Nanobody design against a Boletus edulis ribonuclease H1 N-terminal domain-containing protein

A glutamate in a strongly acidic loop is the most distinctive residue of this site on the ribonuclease H1 N-terminal domain-containing protein of Boletus edulis BED1. Beside it lies a hydrophobic surface formed by helices and strands. All structures and effects described here come from computational prediction, not experiment.

Target sequence: MPVVTAPPVPTLLDSPVTTVKVNGQTIYRKTYKGTDFDVPKEDSEGPFYVITKGYRIGIIDNWGVASDAVTGVSGAVFCKVDTMEAALAKMLRAIDSKAAKVLEKK

Starting nanobody: QVQLVESGGGLVQPGGSLRLSCAASRSLKNALEYGWYRQAPGKERESVASHIFLGPIEYADSVKGRFTISRDNAKNTVYLQMNSLKPEDTAVYYCTTQLGLVLGESWGQGTQVTVSS

Predicted structure:
Amino acid sequence: MPVVTAPPVPTLLDSPVTTVKVNGQTIYRKTYKGTDFDVPKEDSEGPFYVITKGYRIGIIDNWGVASDAVTGVSGAVFCKVDTMEAALAKMLRAIDSKAAKVLEKK
Amino acid sequence: QVQLVESGGGLVQPGGSLRLSCAASRSLKNALEYGWYRQAPGKERESVASHIFLGPIEYADSVKGRFTISRDNAKNTVYLQMNSLKPEDTAVYYCTTQLGLVLGESWGQGTQVTVSS
Repeated sequence: MPVVTAPPVPTLLDSPVTTVKVNGQTIYRKTYKGTDFDVPKEDSEGPFYVITKGYRIGIIDNWGVASDAVTGVSGAVFCKVDTMEAALAKMLRAIDSKAAKVLEKK
Repeated sequence: QVQLVESGGGLVQPGGSLRLSCAASRSLKNALEYGWYRQAPGKERESVASHIFLGPIEYADSVKGRFTISRDNAKNTVYLQMNSLKPEDTAVYYCTTQLGLVLGESWGQGTQVTVSS
């Protein structure tokens, strides 16, 4: 295997992938600057729902799953984008600005 | 995983041009990283050109202005256009990509570029 003299690699690409179960579904997660967020499967082609405030935060490629994170919660913030790059831009910007927040049921 | 197959290497005279291709076995539409590295005999591997999502394309100083990385999503192919080639560009060139956040970086087997009179 070649020895890699790494260029600066964004912390996100190096962070470990974790899995969690939510209502029997396996969800992938990554950590950026101490904030965990959902990520879609490796070969997802979107569309991507970016949830920056909701019962879960992250990038979800299924509306049924995404709607569970935002339905019935006051102050939910989410949008739909067409590319993973756009989704990550929005998610990481929200984390960088401390606007990303997991909300609780009332 | 994605499989990467490089092509387009060969023997070329100084001042010449080559275009390397890297064909991917899966869609590159949402790839988060793609790049080219090279390794000359007896030297450490070095990054030549790379693009990591949300960042600019970066080139090694030794190739800036002469090499151009690009991607064709319709063909699932990453390219390295190499102009004004010099003998010191002689190396095996490897392409890399990372498709998403779940799996790691994938590497091709490499293609030899030789710049000689």

Numbering is sequential along each chain, not by an antibody scheme. Initially, the binder's CDR3 loop meets that glutamate, target Glu42, while CDR1 reaches target Asp43 and Met84, and CDR2 lies against the helix bearing target Glu85 and Leu88. Each variant is built on, and compared with, the best design so far.

1. I52L is expected to reduce affinity. Binder Ile52, in CDR2, rests on target Pro10, whereas the leucine variant cannot be placed reliably. Branching close to the backbone may suit this contact better.

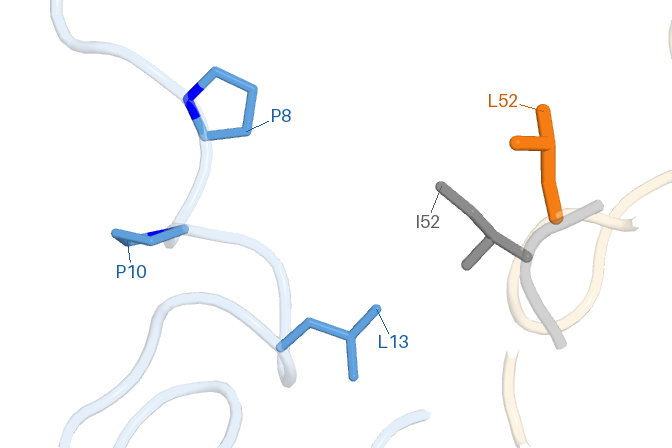
The I52L replacement beside target Pro10 and Leu13, with the old side chain gray, the new one orange and target residues blue. Here and below, any dashes link polar atoms that lie close in one sampled model; the description keeps to bonds found in a majority of the models.

2. With Q98I/G100R/V102H, predicted affinity decreases sharply. In the original CDR3, Gln98 grazes target Leu13, Val102 lies against target Tyr28 and Lys41, and the backbones of Gly100 and Val102 hydrogen-bond to target Glu42. No dependable complex emerges, and the three effects cannot be separated.

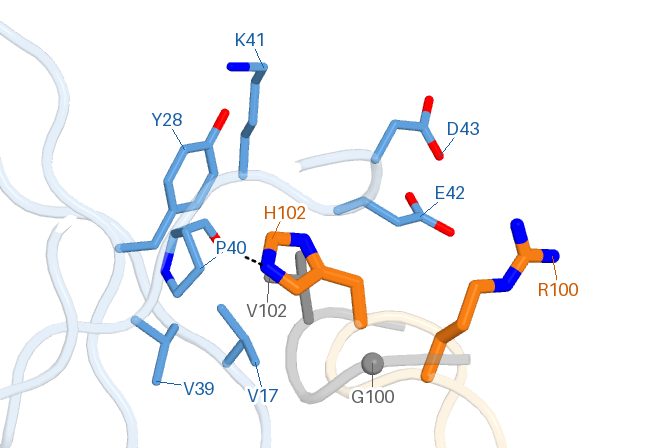
V102H and G100R near target Tyr28, Lys41 and Glu42.

3. G100D is expected to be a much weaker binder. Its binding mode is uncertain, but aspartate brings a negative charge to where the glycine backbone bonds to target Glu42, making repulsion plausible.

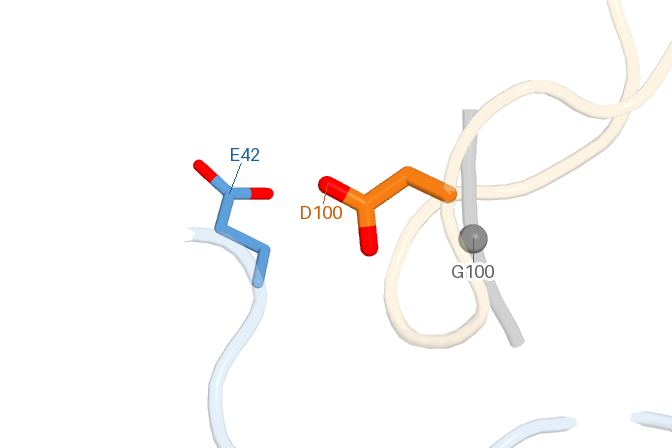
G100D beside target Glu42.

4. Predicted affinity decreases steeply with L32V/L101Y/L103H, and no clear pose remains. Binder Leu32 (CDR1) originally covers target Leu13, Met84 and Leu88; in CDR3, Leu101 contacts target Leu12, Lys30, Val39 and Leu88, and Leu103 meets target Glu42. The combination probably upsets hydrophobic packing.

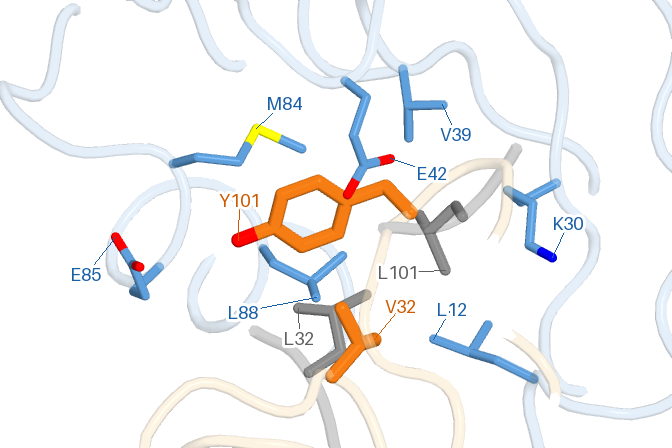
L101Y and L32V among target Lys30, Val39, Met84 and Leu88.

5. V102W is expected to reduce affinity greatly. The valine sits against target Tyr28 and Lys41, where an indole ring may be too bulky, although the model offers no trustworthy pose to confirm this.

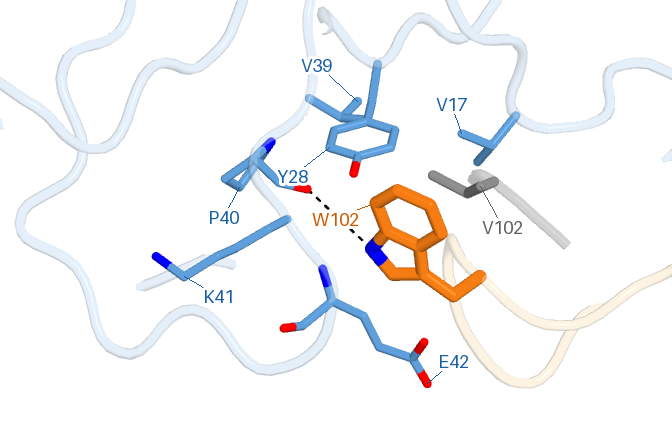
V102W near target Tyr28, Lys41 and Glu42.

6. R26N/S27Y is expected to be a far weaker binder, with no settled placement. In CDR1, it removes the charge behind Arg26's salt bridge to target Asp43 and enlarges Ser27, which only brushes target Glu45. Either could matter.

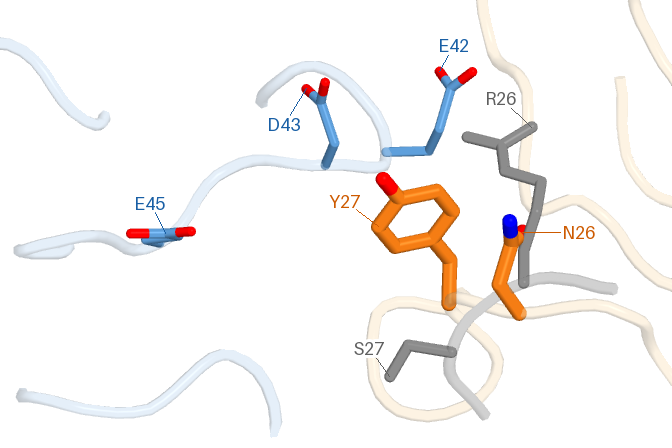
S27Y and R26N near target Asp43 and Glu45.

7. With E33R, predicted affinity increases. Binder Glu33, in CDR1, has no lasting contact, whereas arginine lies along target Leu13 and forms a salt bridge with target Asp14. Its long, positively tipped side chain appears to suit both neighbours. Binder Phe53 also reaches target Val9, and the replacement is kept.

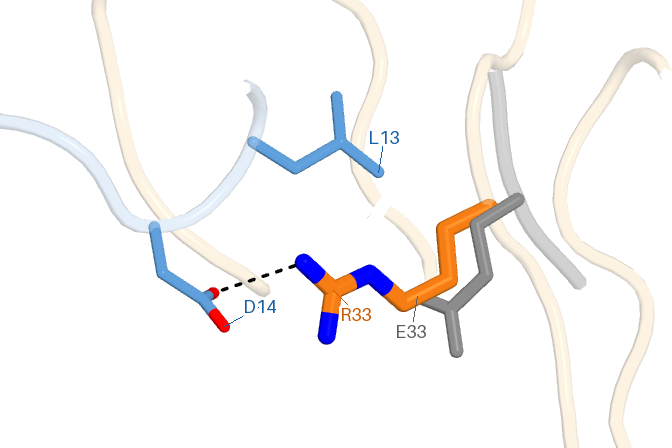
E33R beside target Leu13 and Asp14.

8. N30Q is expected to enhance affinity and is carried forward. This CDR1 residue stays against target Phe48 and Met84, but trades a hydrogen bond to the Met84 backbone for bonds to the backbone of target Lys41, Glu42 and Ser44, probably through its longer reach. Binder Lys29 now bonds to Met84, and binder Arg71 pairs with target Glu85, while the Arg26 salt bridge and Gly100 hydrogen bond lapse.

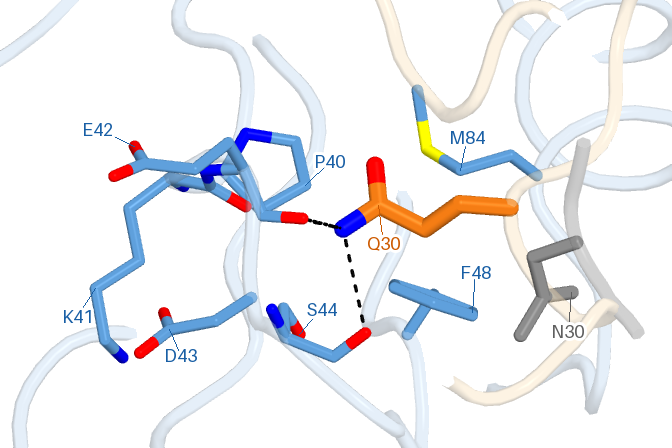
N30Q among target Lys41, Glu42, Ser44, Phe48 and Met84.

9. F53I/L101Q is expected to reduce affinity substantially. In CDR2, Ile53 keeps phenylalanine's contacts with target Leu13 and Glu85 but loses Leu88 and Leu92. Binder Gln101 hydrogen-bonds to target Leu13 and Glu42, yet gives up leucine's packing against target Phe37, Val39, Met84 and Leu88. The polar bonds apparently do not repay the lost hydrophobic contact.

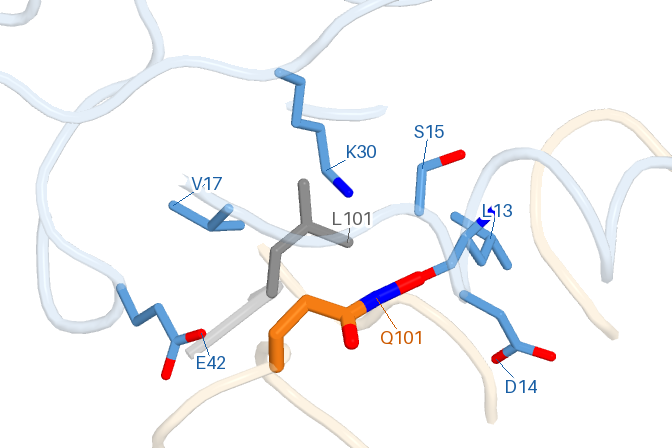
L101Q near target Leu13, Lys30 and Glu42, with the old binder superimposed on the new pose.

10. For L32F/E58P/L103T, predicted affinity decreases markedly. The variant enlarges binder Leu32 against target Leu13, Met84 and Leu88, shortens Leu103 beside target Glu42, and puts proline at a CDR2 position lacking steady contact. Without a credible pose, the cause remains open.

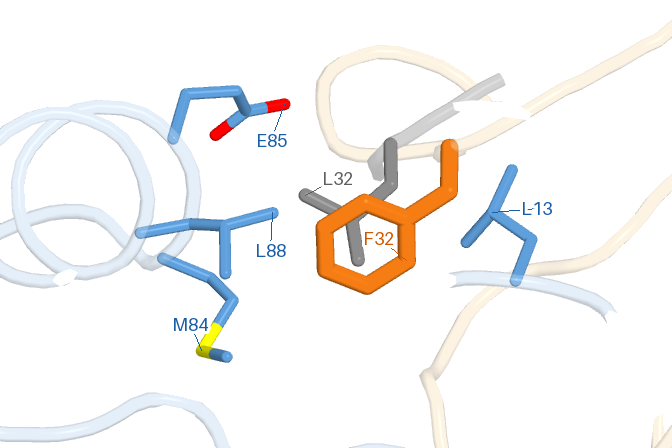
L32F among target Leu13, Met84 and Leu88.

11. L103Y is expected to be a weaker binder. Tyrosine leans on target Glu42 as leucine does, and the binder's Leu101 backbone gains a hydrogen bond to target Lys30. These contacts do not explain the decline.

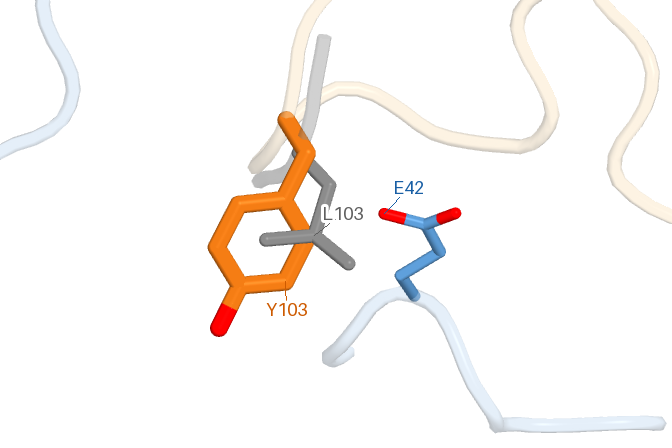
L103Y beside target Glu42.

12. R33Y/L101I is expected to reduce affinity severely and leaves the complex ill-defined. Tyrosine cannot keep arginine's salt bridge to target Asp14, and isoleucine may fit poorly where leucine meets target Val39, Met84 and Leu88.

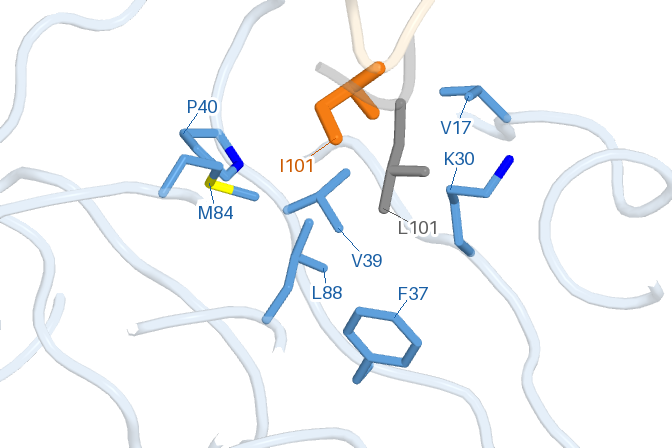
L101I among target Phe37, Val39, Met84 and Leu88.

13. Predicted affinity decreases with F53G/E58S. Glycine only skims target Glu85, abandoning phenylalanine's packing on target Leu13, Leu88 and Leu92, while binder position 58 still has no steady partner. The binder shifts, Arg26 regains target Asp43, and Gln30 changes hydrogen-bond partners. Losing the side chain at 53 is the likelier cause.

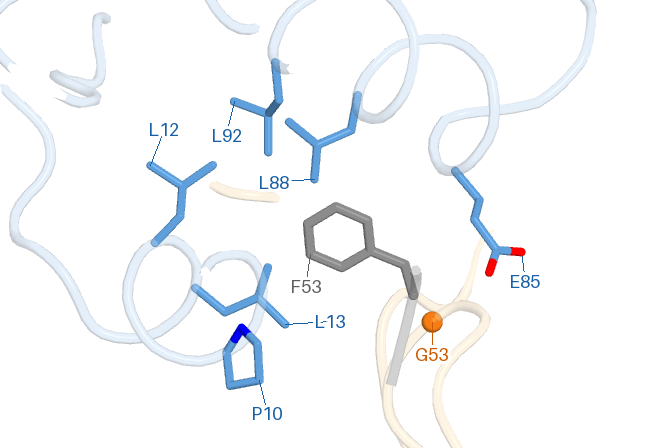
F53G near target Leu13, Glu85, Leu88 and Leu92.

14. F53I/L103F is expected to be a stronger binder and becomes the best design so far. Binder Ile53 retains only target Glu85, while Phe103 keeps leucine's contact with target Glu42 and adds a backbone hydrogen bond to it. Binder Arg26 recovers its salt bridge, and Gln30 turns from the backbone of target Lys41 and Glu42 toward that of Asp82. Neither replacement can be credited alone, but the result suggests that L101Q drove the loss in variant 9.

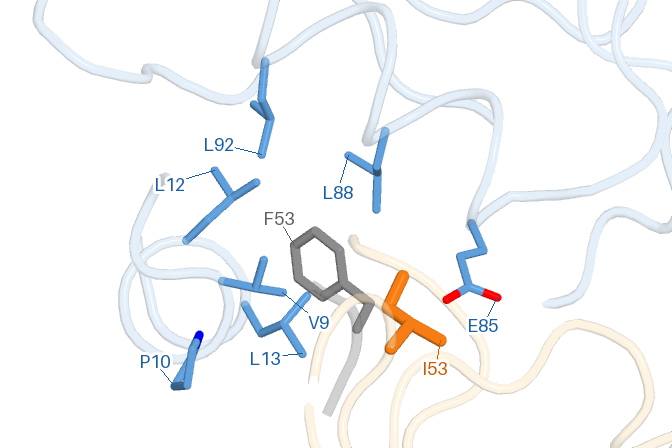
F53I near target Leu13, Glu85, Leu88 and Leu92.

15. R26K/G100S/F103R is expected to enhance affinity, and all three replacements are retained. Binder Lys26 preserves the salt bridge to target Asp43 and also packs against it. Ser100 and Arg103 rest on target Glu42, and Arg103 forms a salt bridge with it, although the backbone bonds from binder positions 100, 102 and 103 disappear. Added positive charge plausibly complements the acidic loop, but the contributions are not isolated.

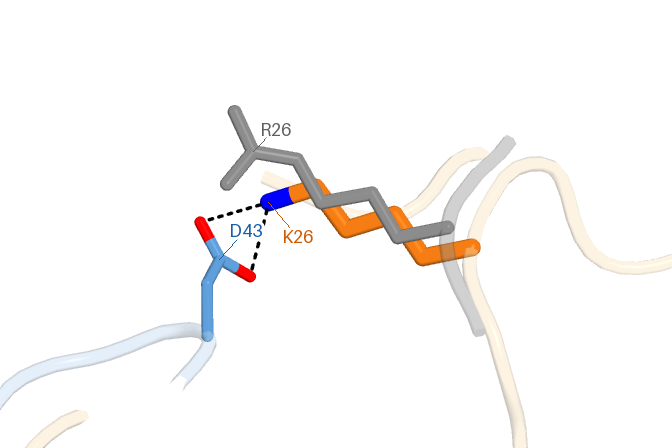
R26K beside target Asp43.

16. With S27Q/L101V, predicted affinity decreases. Binder Gln27 loses serine's marginal contact with target Glu45. Val101 touches only target Val39, giving up leucine's contacts with target Lys30, Met84 and Leu88, so it is probably too short to fill this space.

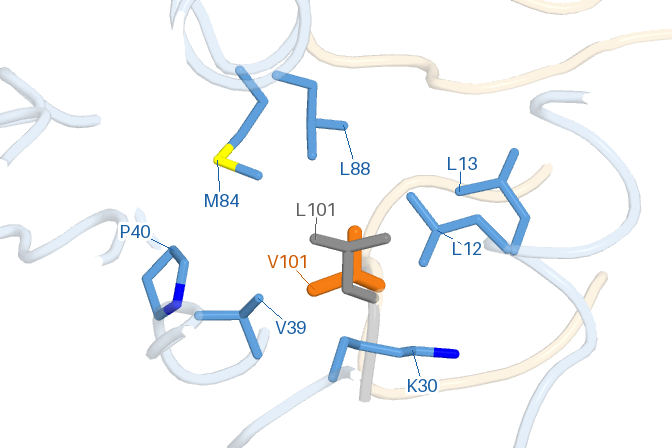
L101V among target Lys30, Val39, Met84 and Leu88.

17. Q30K/L54Y is expected to be a much weaker binder. Lysine finds no stable partner, forfeiting glutamine's packing on target Glu45 and Phe48 and its bonds to the backbone of target Asp82 and Met84. The Lys26 salt bridge also breaks. In CDR2, Tyr54 largely preserves leucine's contacts with target Val9, Leu88 and Ala89, which makes Q30K the likelier cause.

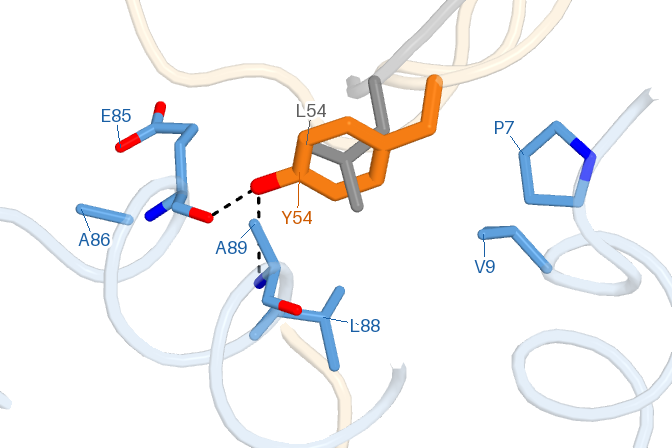
L54Y against target Val9, Glu85, Leu88 and Ala89.

18. V102F is expected to reduce affinity considerably. Phenylalanine keeps valine's contacts with target Val17, Tyr28 and Glu42 and adds Val39, Pro40 and Lys41. However, the binder shifts, separating its Lys26 from target Asp43 and its Gln30 from target Phe48. As with tryptophan, the site seems unable to accommodate a ring without cost.

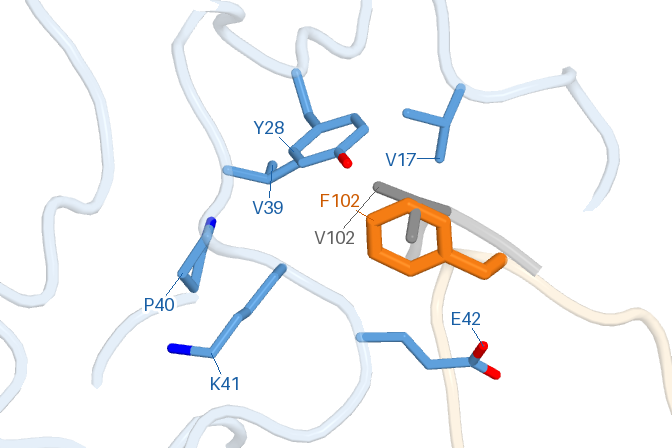
V102F among target Val17, Tyr28, Val39, Lys41 and Glu42.

The best design overall is variant 15, which differs from the start by R26K/N30Q/E33R/F53I/G100S/L103R. It has a confidently modelled interface and is expected to be a far stronger binder.

Final nanobody: QVQLVESGGGLVQPGGSLRLSCAASKSLKQALRYGWYRQAPGKERESVASHIILGPIEYADSVKGRFTISRDNAKNTVYLQMNSLKPEDTAVYYCTTQLSLVRGESWGQGTQVTVSS

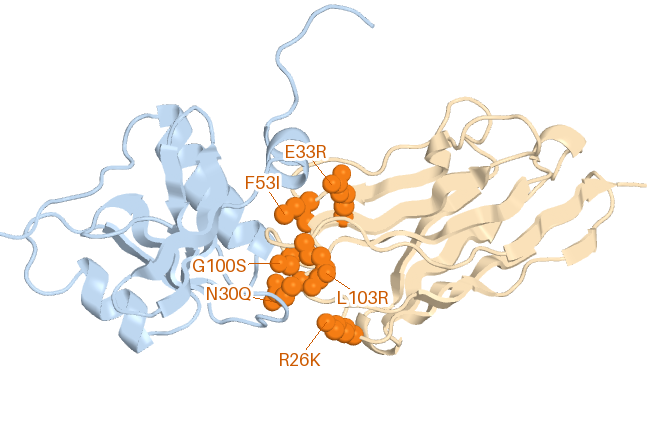
The final complex, with the target pale blue, the binder pale orange and side chains that differ from the start as orange spheres.

The predictions favor a binder that sets positive side chains against the target's acidic residues: Arg33 at target Asp14 and, on evidence from combined replacements, Lys26 at Asp43 and Arg103 at Glu42. They also favor glutamine at binder position 30 for hydrogen bonds to the target backbone, and a small, uncharged residue at 100.

Hydrophobic fit appears to matter more than size. The preferred binder residues are Leu101 against target Val39, Met84 and Leu88, a compact Val102 against target Tyr28, and Ile52 against target Pro10, while Leu32, Ile53 and Leu54 supply further packing. The predictions argue against aspartate at 100, large aromatic rings at 102, leucine at 52 and tyrosine at 103. Less directly, they disfavor lysine at 30, glycine at 53 and each alternative tried at 101.